# A nanobody against a halobacterial integrase

A tyrosine on one of this target's helices sits in varied company, with other aromatic rings on one side and a loop carrying arginine and proline on the other. The protein is the catalytic subunit of an integrase from Halobacteria, possibly just one domain of it, and the binder is a 113-residue nanobody.

Target sequence: MRPADVHERKTLVRPIRTLRVLRTAKPSRVAVDETAVKINGEWSWLYAAIDIETKLILDIALFGRHGTDPAAAFLHQLKEKHDLSEAMSLVDQFGYRTALSRLGLSGQVNYTERNLIEKWFHTLKMRIDRFHNSWVGSRSSVREWLEQFMHYYNHQRPHQALDGKTPIEKVQN

Starting nanobody: DVQLQASGGGSVQAGGSLRLSCVASQNIQSFFAMGWYRQVPGSQRERVALIEDDRTKYAGSVEGRFTISRDNAKNSIYLQMNNLKPEDSAVYYCRALGSNEYWGQGTQVTVSS

Predicted starting complex, target first:
């Protein structure tokens, strides 16, 4: 290794958070839900988590099955990406209690604030149907599309409820 | 690949109107959103108007004067610009947000006082 390489490595020391390349959120109220979507004639289950205050999509995942195991897997990866230590997960009564308990996460049934995630799923399912009808896709193609949709929603979509800011701008301010 | 072709720019006196058009080479219902952006030399592109599932959003500086619209049958979006001001002078770009990000070539709008 050359001496210049040593100097460059010292200036590139990064904390663990920087090495993940992802921003860690610390939400207080998180809507978590799943919905069935049909892709090429096969059912898949879309799981999503949204920070109610910032409207930030915290994560989206697509599974071939639903139930406690996929819910726990989704919540586990959500916990890996974000600081859920003070979060309350707003869920439907039956789908998530075991998964939340397994992961030591707080949860409650909340019908009023679930409207955000329900409207979001409705819009997303309509777009998945259009996407599916536009060209032949697979579950992996839909995952790629979902990642790009999450980027659009978080980084580029202004919301009047956020005074014209995007969700990522709201998190940063 | 997606092609976006913007047109309708030109020179106009303050208070005048112009209508910009942007034609896409594919079904625009497959995009997350489409919009108009503008850029003055030396500045970053700024969002002027956005259309998403029939919802419209505008920059505060153009609200009430500009109207974005969509015609799915013609694979087109439009920007009707009324009561134009010299500060509206810029290169206007249409943008589509889908599986990738697509930009049209700009169309110059020049508003004389």

Every structure and outcome here comes from computation, so the effects on binding are plausible estimates with no experiment behind them. Numbering runs sequentially along each chain, without an antibody scheme.

Each mutant is built on the best design so far, the baseline, and compared with it. Replacements are always in the nanobody. The starting baseline cannot be placed on the target with confidence.

## Across the three binding loops

With p.Leu97Tyr in CDR3, predicted binding is about unchanged. Neither version settles into a reliable position, so there are no contacts to explain the result, and the baseline stays.

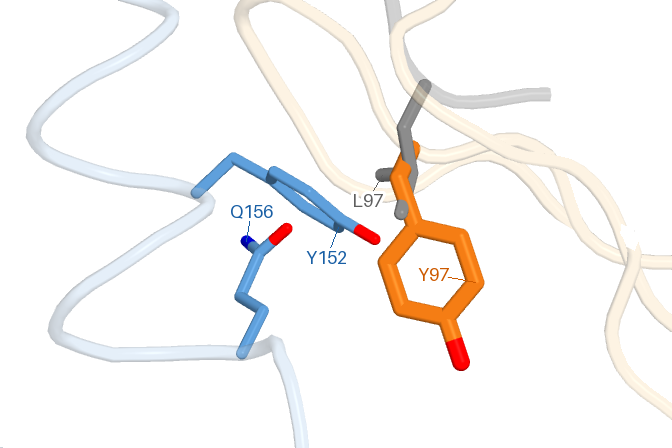
Replacement p.Leu97Tyr near target Tyr152 and Gln156, with the old side chain gray, the new one orange and target residues blue, as in all close-ups. Dashes in these pictures mark polar contacts in a single prediction; some don't hold up in repeat predictions, and the text doesn't count them.

The CDR1 mutant p.Phe32Tyr is a poorer predicted binder. It adds only a hydroxyl to the ring, but with both placements uncertain, the cause is unknown. Phe32 remains.

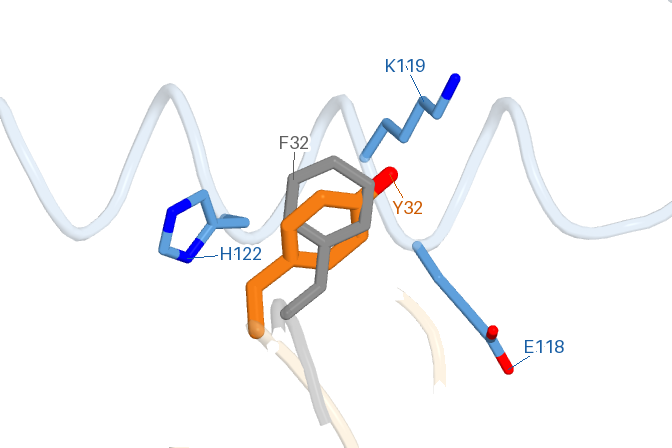
Replacement p.Phe32Tyr with target Glu118, Lys119 and His122, the old binder overlaid on the new pose.

Combining p.Ala33Tyr in CDR1 with p.Arg95Thr in CDR3 gives what is expected to be a weaker binder. One adds bulk and the other removes a positive charge. There is still no dependable complex, and neither can be singled out or kept.

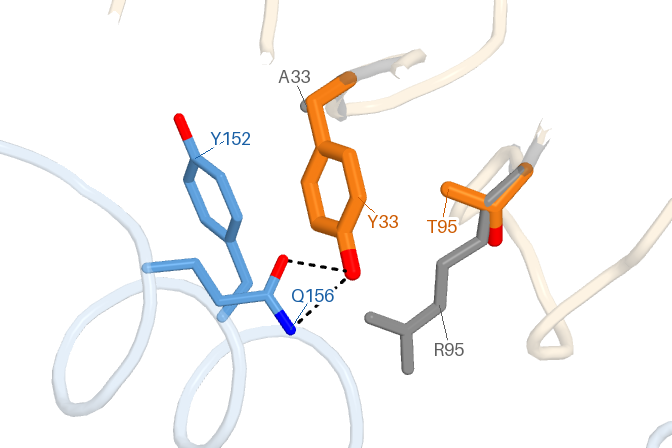
Replacements p.Ala33Tyr and p.Arg95Thr with target Tyr152 and Gln156, the old binder overlaid on the new pose.

The pair p.Phe32Ile and p.Glu52Leu, in CDR1 and CDR2, also makes a poorer predicted binder. An aromatic ring and an acid give way to branched hydrocarbon side chains, with no trustworthy contacts to show which matters. Both are dropped.

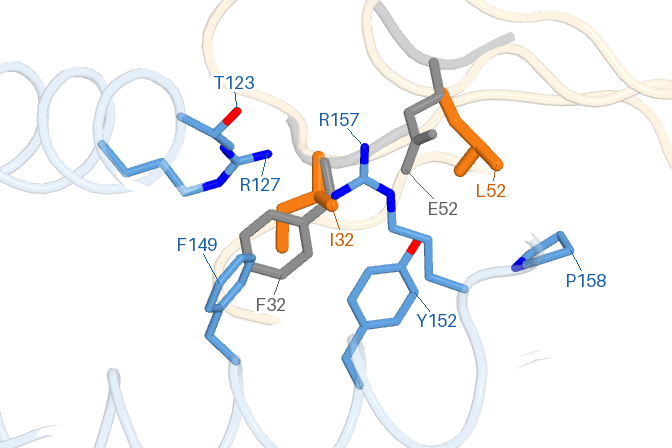
Replacements p.Phe32Ile and p.Glu52Leu with target Thr123, Arg127, Phe149, Tyr152, Arg157 and Pro158, the old binder overlaid on the new pose.

Together, p.Leu50Ile in CDR2 and p.Leu97Asn in CDR3 leave expected binding much the same. The nanobody's position remains unresolved, so this says little about either site, and the starting design is still the baseline.

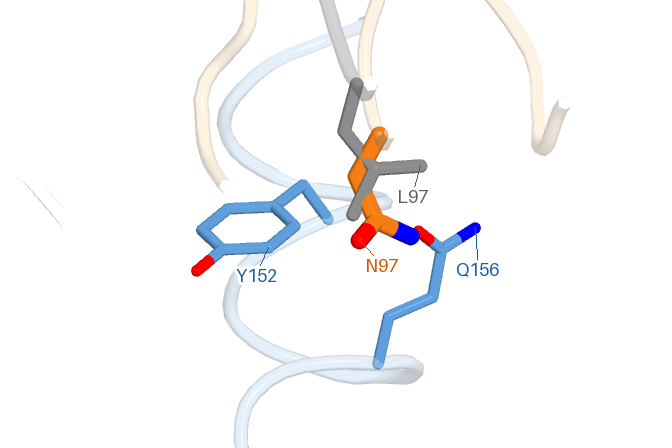
Replacement p.Leu97Asn near target Tyr152 and Gln156.

## Around the target's Arg157 and Tyr152

The CDR2 replacement p.Arg55Asp yields a better predicted binder. The nanobody now takes a definite position, with Asp55 just grazing the target's Arg157. So light a contact is an incomplete explanation, but trading a positive charge for a negative one plausibly eases the approach to an arginine-rich surface. This mutant becomes the baseline.

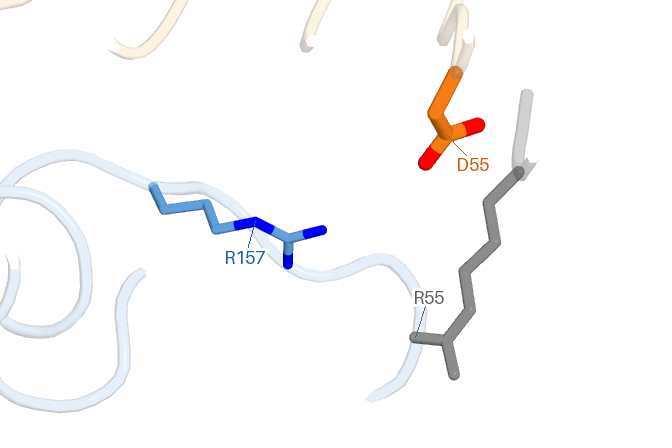
Replacement p.Arg55Asp beside target Arg157.

On that background, p.Leu97Phe is expected to be a stronger binder. Leucine already lies against the target's Tyr152 and Gln156, and phenylalanine keeps both partners, perhaps covering them better with its flat ring. The nanobody also shifts. Its Tyr37 hydrogen-bonds to Gln156, its Arg47 bonds to that residue's backbone, and its Lys57 comes against Arg157. Phe97 is carried forward.

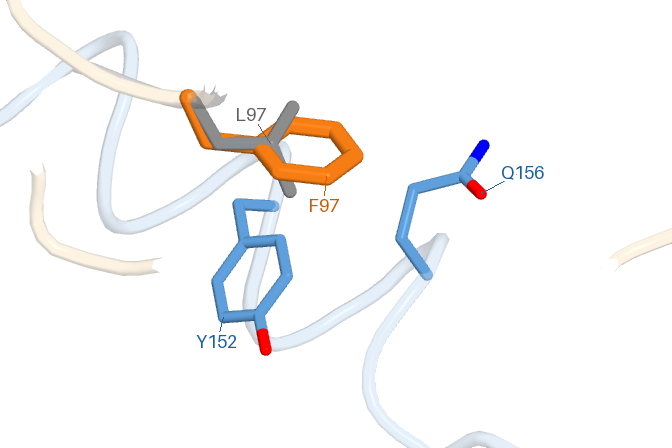
Replacement p.Leu97Phe with target Tyr152 and Gln156, the old binder overlaid on the new pose.

## The edges near Arg130 and Trp145

In CDR1, p.Gln29Leu makes a far poorer predicted binder. Gln29 has a backbone hydrogen bond to the target's Arg130, whereas the mutant can no longer be placed reliably at all. Leucine could make the same backbone bond, so this contact does not explain the collapse. The baseline keeps Gln29.

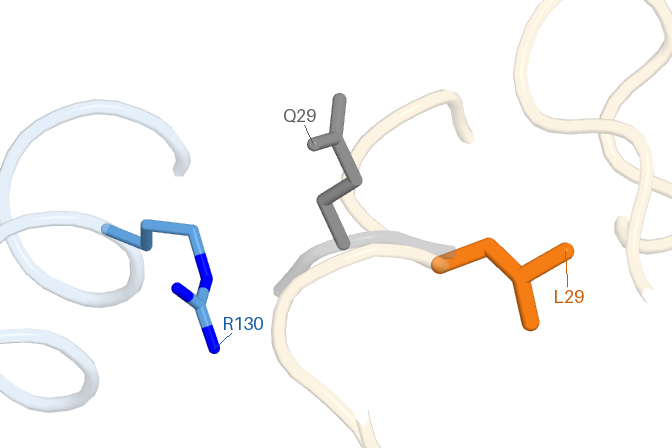
Replacement p.Gln29Leu near target Arg130, the mutant overlaid on the earlier design's pose.

The mutant carrying p.Lys57Tyr in CDR2 and p.Ser99Tyr in CDR3 is a better predicted binder. Lys57 holds its positive charge close to the target's Arg157. Tyrosine removes that likely repulsion, hydrogen-bonds to the arginine and maintains contact with it and Pro158. Ser99 only skims the target's Phe131, Trp145 and Gln148, while Tyr99 rests against Glu144 and Trp145 and hydrogen-bonds to Glu144.

As the nanobody adjusts, its Glu52 meets the target's Arg127 and its Arg47 loses the bond to Gln156. Either tyrosine could account for the gain, and both enter the baseline.

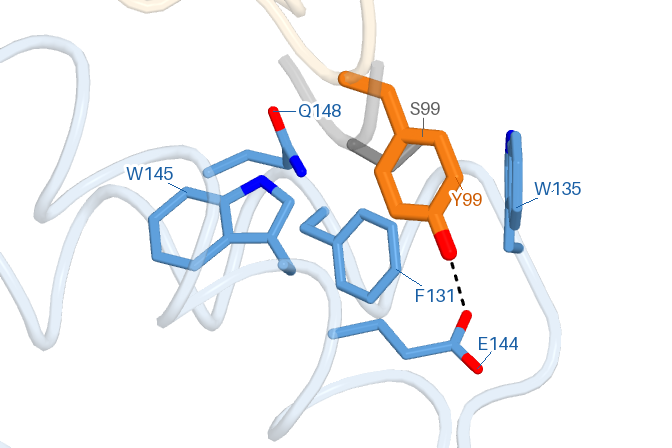
Replacement p.Ser99Tyr with target Phe131, Trp135, Glu144, Trp145 and Gln148.

Made in this new baseline, p.Gln29Leu is neither a better nor a poorer predicted binder. Leucine keeps the backbone bond to the target's Arg130 and also leans against it, while a shift parts the nanobody's Leu50 from Pro158. The same replacement can thus fare very differently in two backgrounds, perhaps because the added tyrosines make the complex less fragile. Gln29 stays.

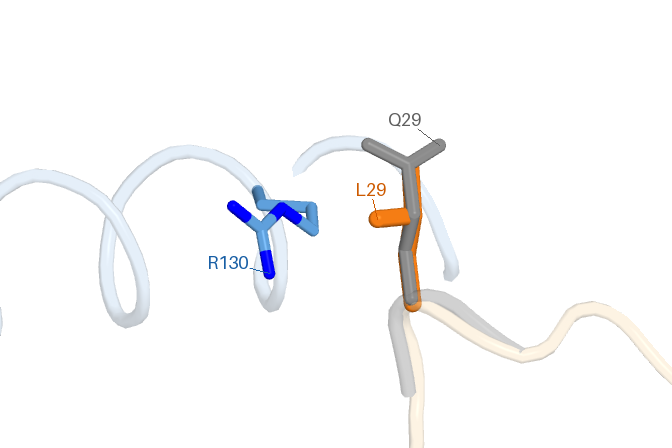
Replacement p.Gln29Leu with target Arg130, the old binder overlaid on the new pose.

## The aromatic face of the helix

With p.Phe32Leu and p.Phe97Asp, the nanobody is expected to be a weaker binder. Phe32 lies among the target's Trp145, Gln148, Phe149 and Tyr152. Leucine loses Gln148, though it adds a backbone hydrogen bond to Arg127. Asp97 keeps Tyr152 but gives up Gln156.

Elsewhere, the nanobody's Arg47 forms a salt bridge with Glu169 and its Arg95 settles against Gln156, but the Gln29 bond to Arg130 and the Asp55 salt bridge to Arg157 vanish. Removing two rings probably leaves this face less well covered, although their shares cannot be separated. Neither replacement is kept.

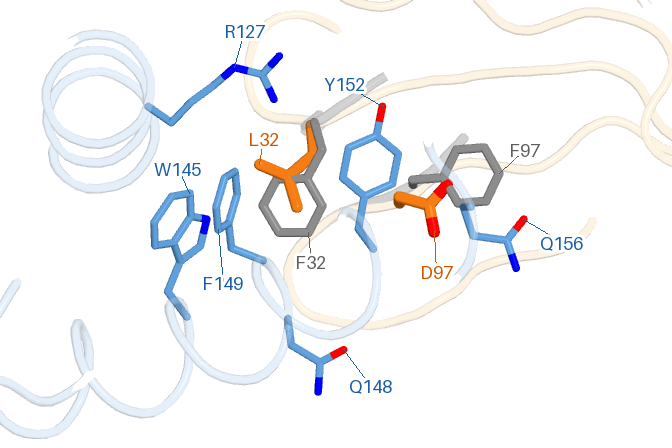
Replacements p.Phe32Leu and p.Phe97Asp with target Arg127, Trp145, Gln148, Phe149, Tyr152 and Gln156.

Next door in CDR1, p.Ala33Trp is expected to be a much weaker binder. Alanine's methyl group already touches the target's Tyr152, and with tryptophan the model no longer finds a convincing complex. Most likely there is too little room for a large ring, so Ala33 remains.

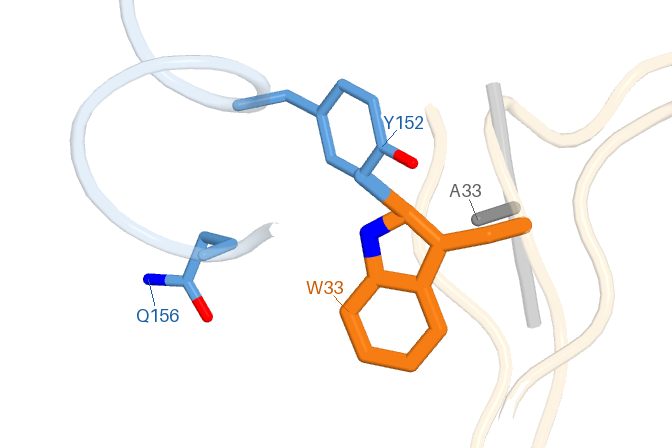
Replacement p.Ala33Trp near target Tyr152 and Gln156.

For p.Phe32Trp, expected binding hardly changes. Tryptophan meets the same target residues as phenylalanine: Trp145, Gln148, Phe149 and Tyr152. The nanobody's Arg47 gains a salt bridge with Glu169 and its Tyr99 reaches Gln148, to no net benefit. This position appears to accommodate extra bulk without rewarding it, and Phe32 stays.

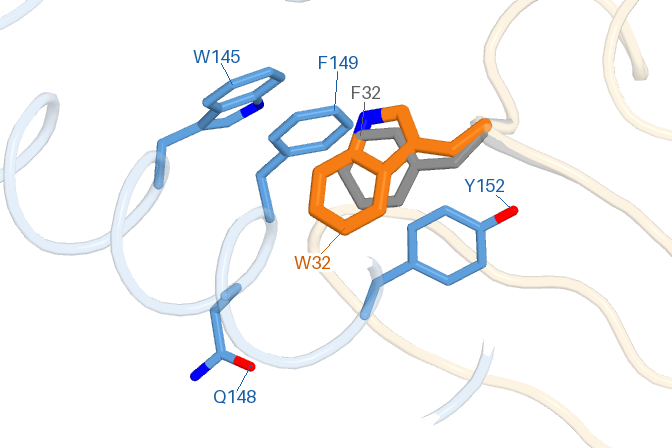
Replacement p.Phe32Trp with target Trp145, Gln148, Phe149 and Tyr152, the old binder overlaid on the new pose.

## Where the helix meets the loop

Pairing p.Leu50Trp with p.Arg95Gly produces a poorer predicted binder. Leu50 touches only the target's Pro158, whereas tryptophan also spans Tyr152, Gln156 and Arg157 and hydrogen-bonds to Tyr152. Glycine, however, forfeits Arg95's hydrogen bond to Gln156 and makes no lasting contact.

The nanobody moves, bringing its Glu101 to Gln156, Tyr57 to Gln160 and Tyr99 to Gln148. Meanwhile Gln29 loses its bond to Arg130, and Tyr99 leaves Glu144. Gains around one residue may be outweighed by losses across the interface, and the pair is set aside.

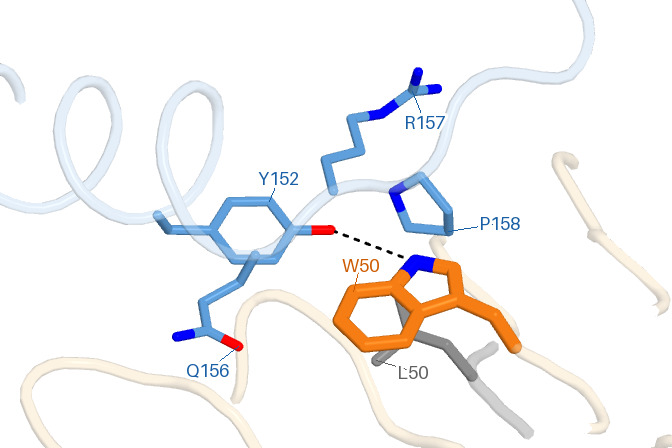
Replacement p.Leu50Trp with target Tyr152, Gln156, Arg157 and Pro158.

The mutant with p.Ala33Gly, p.Glu52Asp and p.Phe97Tyr is expected to be a stronger binder. Glycine only brushes the target's Tyr152. Glu52 forms salt bridges with both Arg127 and Arg157, and the shorter aspartate gives up Arg127 while keeping Arg157 and a hydrogen bond to Tyr152. Tyr97 covers Tyr152 and Gln156 as phenylalanine does.

The nanobody's Asp53, Asp54 and Gln29 now press against Arg127, Thr123 and Arg130, respectively. Lost are the Asp55 salt bridge and the hydrogen bonds from Arg95 to Gln156 and from Tyr99 to Glu144. Smaller side chains at 33 and 52 may let the loops sit closer, but no single replacement can take the credit. All three join the baseline.

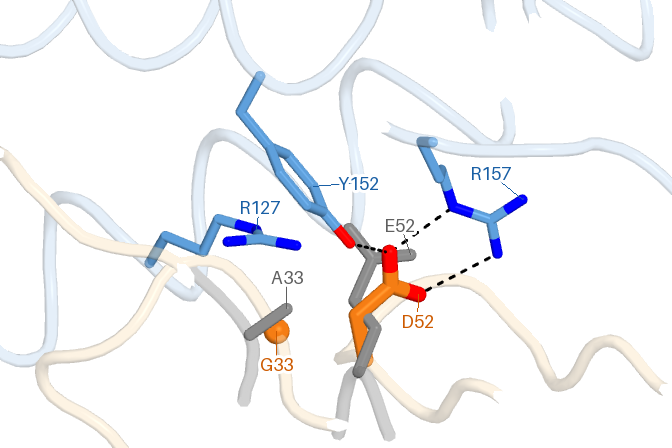
Replacements p.Glu52Asp and p.Ala33Gly with target Arg127, Tyr152 and Arg157.

## CDR1 and CDR2 along the site

Introducing p.Phe32Pro gives a poorer predicted binder. Proline retains the backbone hydrogen bond to the target's Arg127 and contact with Gln148, Phe149 and Tyr152, but misses Trp145. The nanobody shifts so that its Tyr99 also leaves Trp145, for His151, while Asp52 moves from Arg157 toward Tyr152. Its Gly98 gains a backbone bond to Gln156, and Tyr58 loses one to Gln160. Uncovering Trp145 and constraining the loop are both plausible costs, and Phe32 is retained.

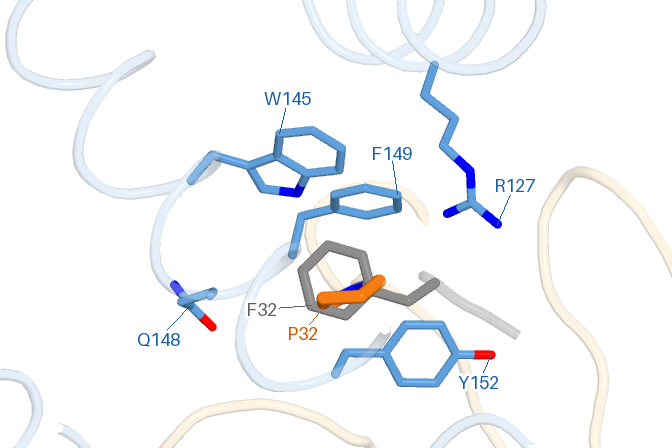
Replacement p.Phe32Pro with target Arg127, Trp145, Gln148, Phe149 and Tyr152.

The combination of p.Gln29Phe, p.Thr56Ala and p.Tyr57Asp is expected to be a weaker binder. Phe29 still touches the target's Arg130 but lacks the backbone hydrogen bond, and Ala56 loses threonine's faint contact with Arg157 and Gln160. Tyr57 stretches along Pro158, Gln160 and Gly164, whereas aspartate rests only on Pro158 and bonds to the Gln160 backbone.

The nanobody's Glu63 gains a hydrogen bond to Gln160, while Phe32 loses its bond to Arg127. Reduced coverage of the target's loop may contribute, though the effects are entangled. The baseline stands.

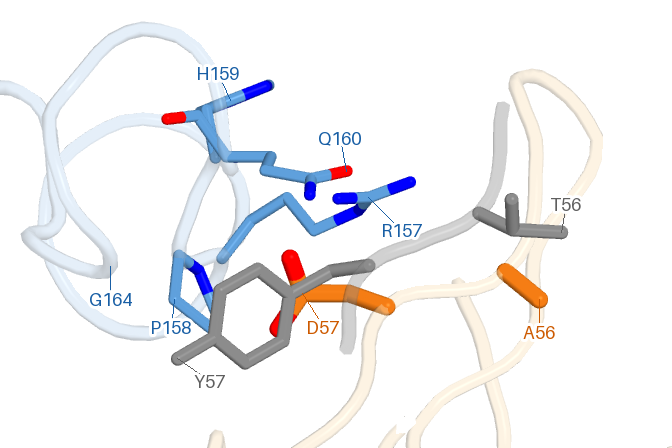
Replacements p.Tyr57Asp and p.Thr56Ala with target Arg157, Pro158, His159, Gln160 and Gly164.

With p.Phe31Leu and p.Gly33Phe, the result is a far poorer predicted binder. Leu31 loses phenylalanine's slight touch on the target's Arg127, and Phe33 pushes against Tyr152. The nanobody repositions, restoring the Asp55 salt bridge and the Arg95 hydrogen bond, but Gln29 no longer rests on Arg130, nor Asp52 on Arg157. Crowding at 33 would fit the tryptophan result, although Leu31 may share the blame. Neither is kept.

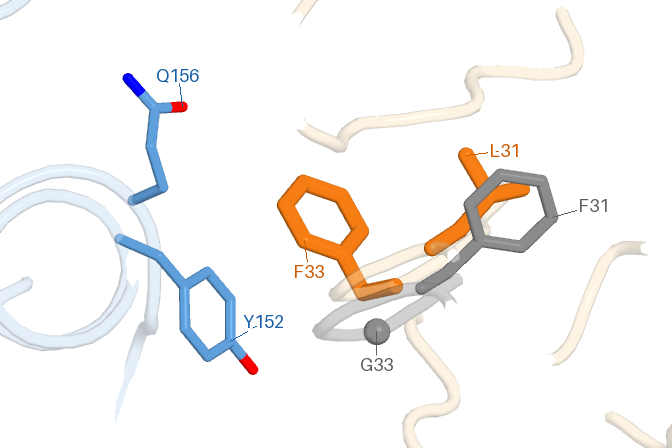
Replacements p.Gly33Phe and p.Phe31Leu with target Tyr152 and Gln156.

## The assembled interface

The best design carries p.Ala33Gly, p.Glu52Asp, p.Arg55Asp, p.Lys57Tyr, p.Leu97Tyr and p.Ser99Tyr. It is a far better predicted binder than the start, with a confidently modelled interface.

Final nanobody: DVQLQASGGGSVQAGGSLRLSCVASQNIQSFFGMGWYRQVPGSQRERVALIDDDDTYYAGSVEGRFTISRDNAKNSIYLQMNNLKPEDSAVYYCRAYGYNEYWGQGTQVTVSS

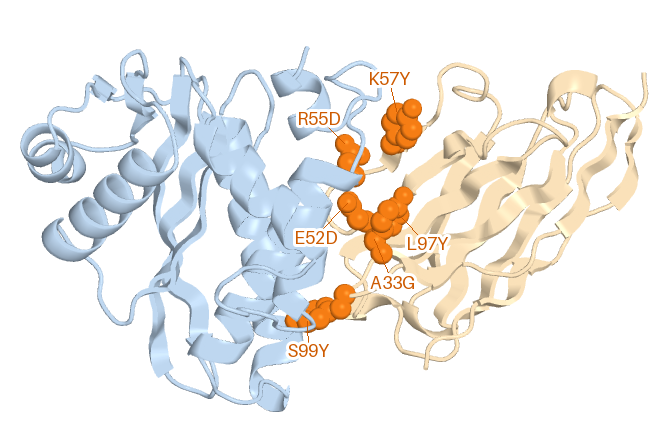
The final complex, with the target pale blue, the binder pale orange and side chains that differ from the start as orange spheres.

## What this target wants

The predictions favor aromatic cover for the target's helix. The binder's Phe32 spans Trp145, Gln148, Phe149 and Tyr152. Tryptophan serves about as well, but proline does not, and neither does tyrosine in the starting design. Phenylalanine or tyrosine at binder position 97 covers Tyr152 and Gln156, while Tyr99 covers Trp145 and Gln148.

They also favor an acidic CDR2 facing the target's arginines. Asp52 pairs with Arg157 and hydrogen-bonds to Tyr152, Asp53 pairs with Arg127 and Arg130, and Asp54 pairs with Arg127. Aspartate is preferred to arginine at 55, even without a lasting contact. At 57, the favored design has tyrosine lying along Pro158, Gln160 and Gly164. Backbone hydrogen bonds from binder positions 29, 32 and 58 reach Arg130, Arg127 and Gln160.

The features to avoid, by these predictions, are positive charge near the target's Arg157, loss of the rings at binder positions 32 and 97, and bulk at 33. Every mutant with a ring at 33 is a poorer predicted binder, so glycine or alanine is the favored neighbor for the target's Tyr152.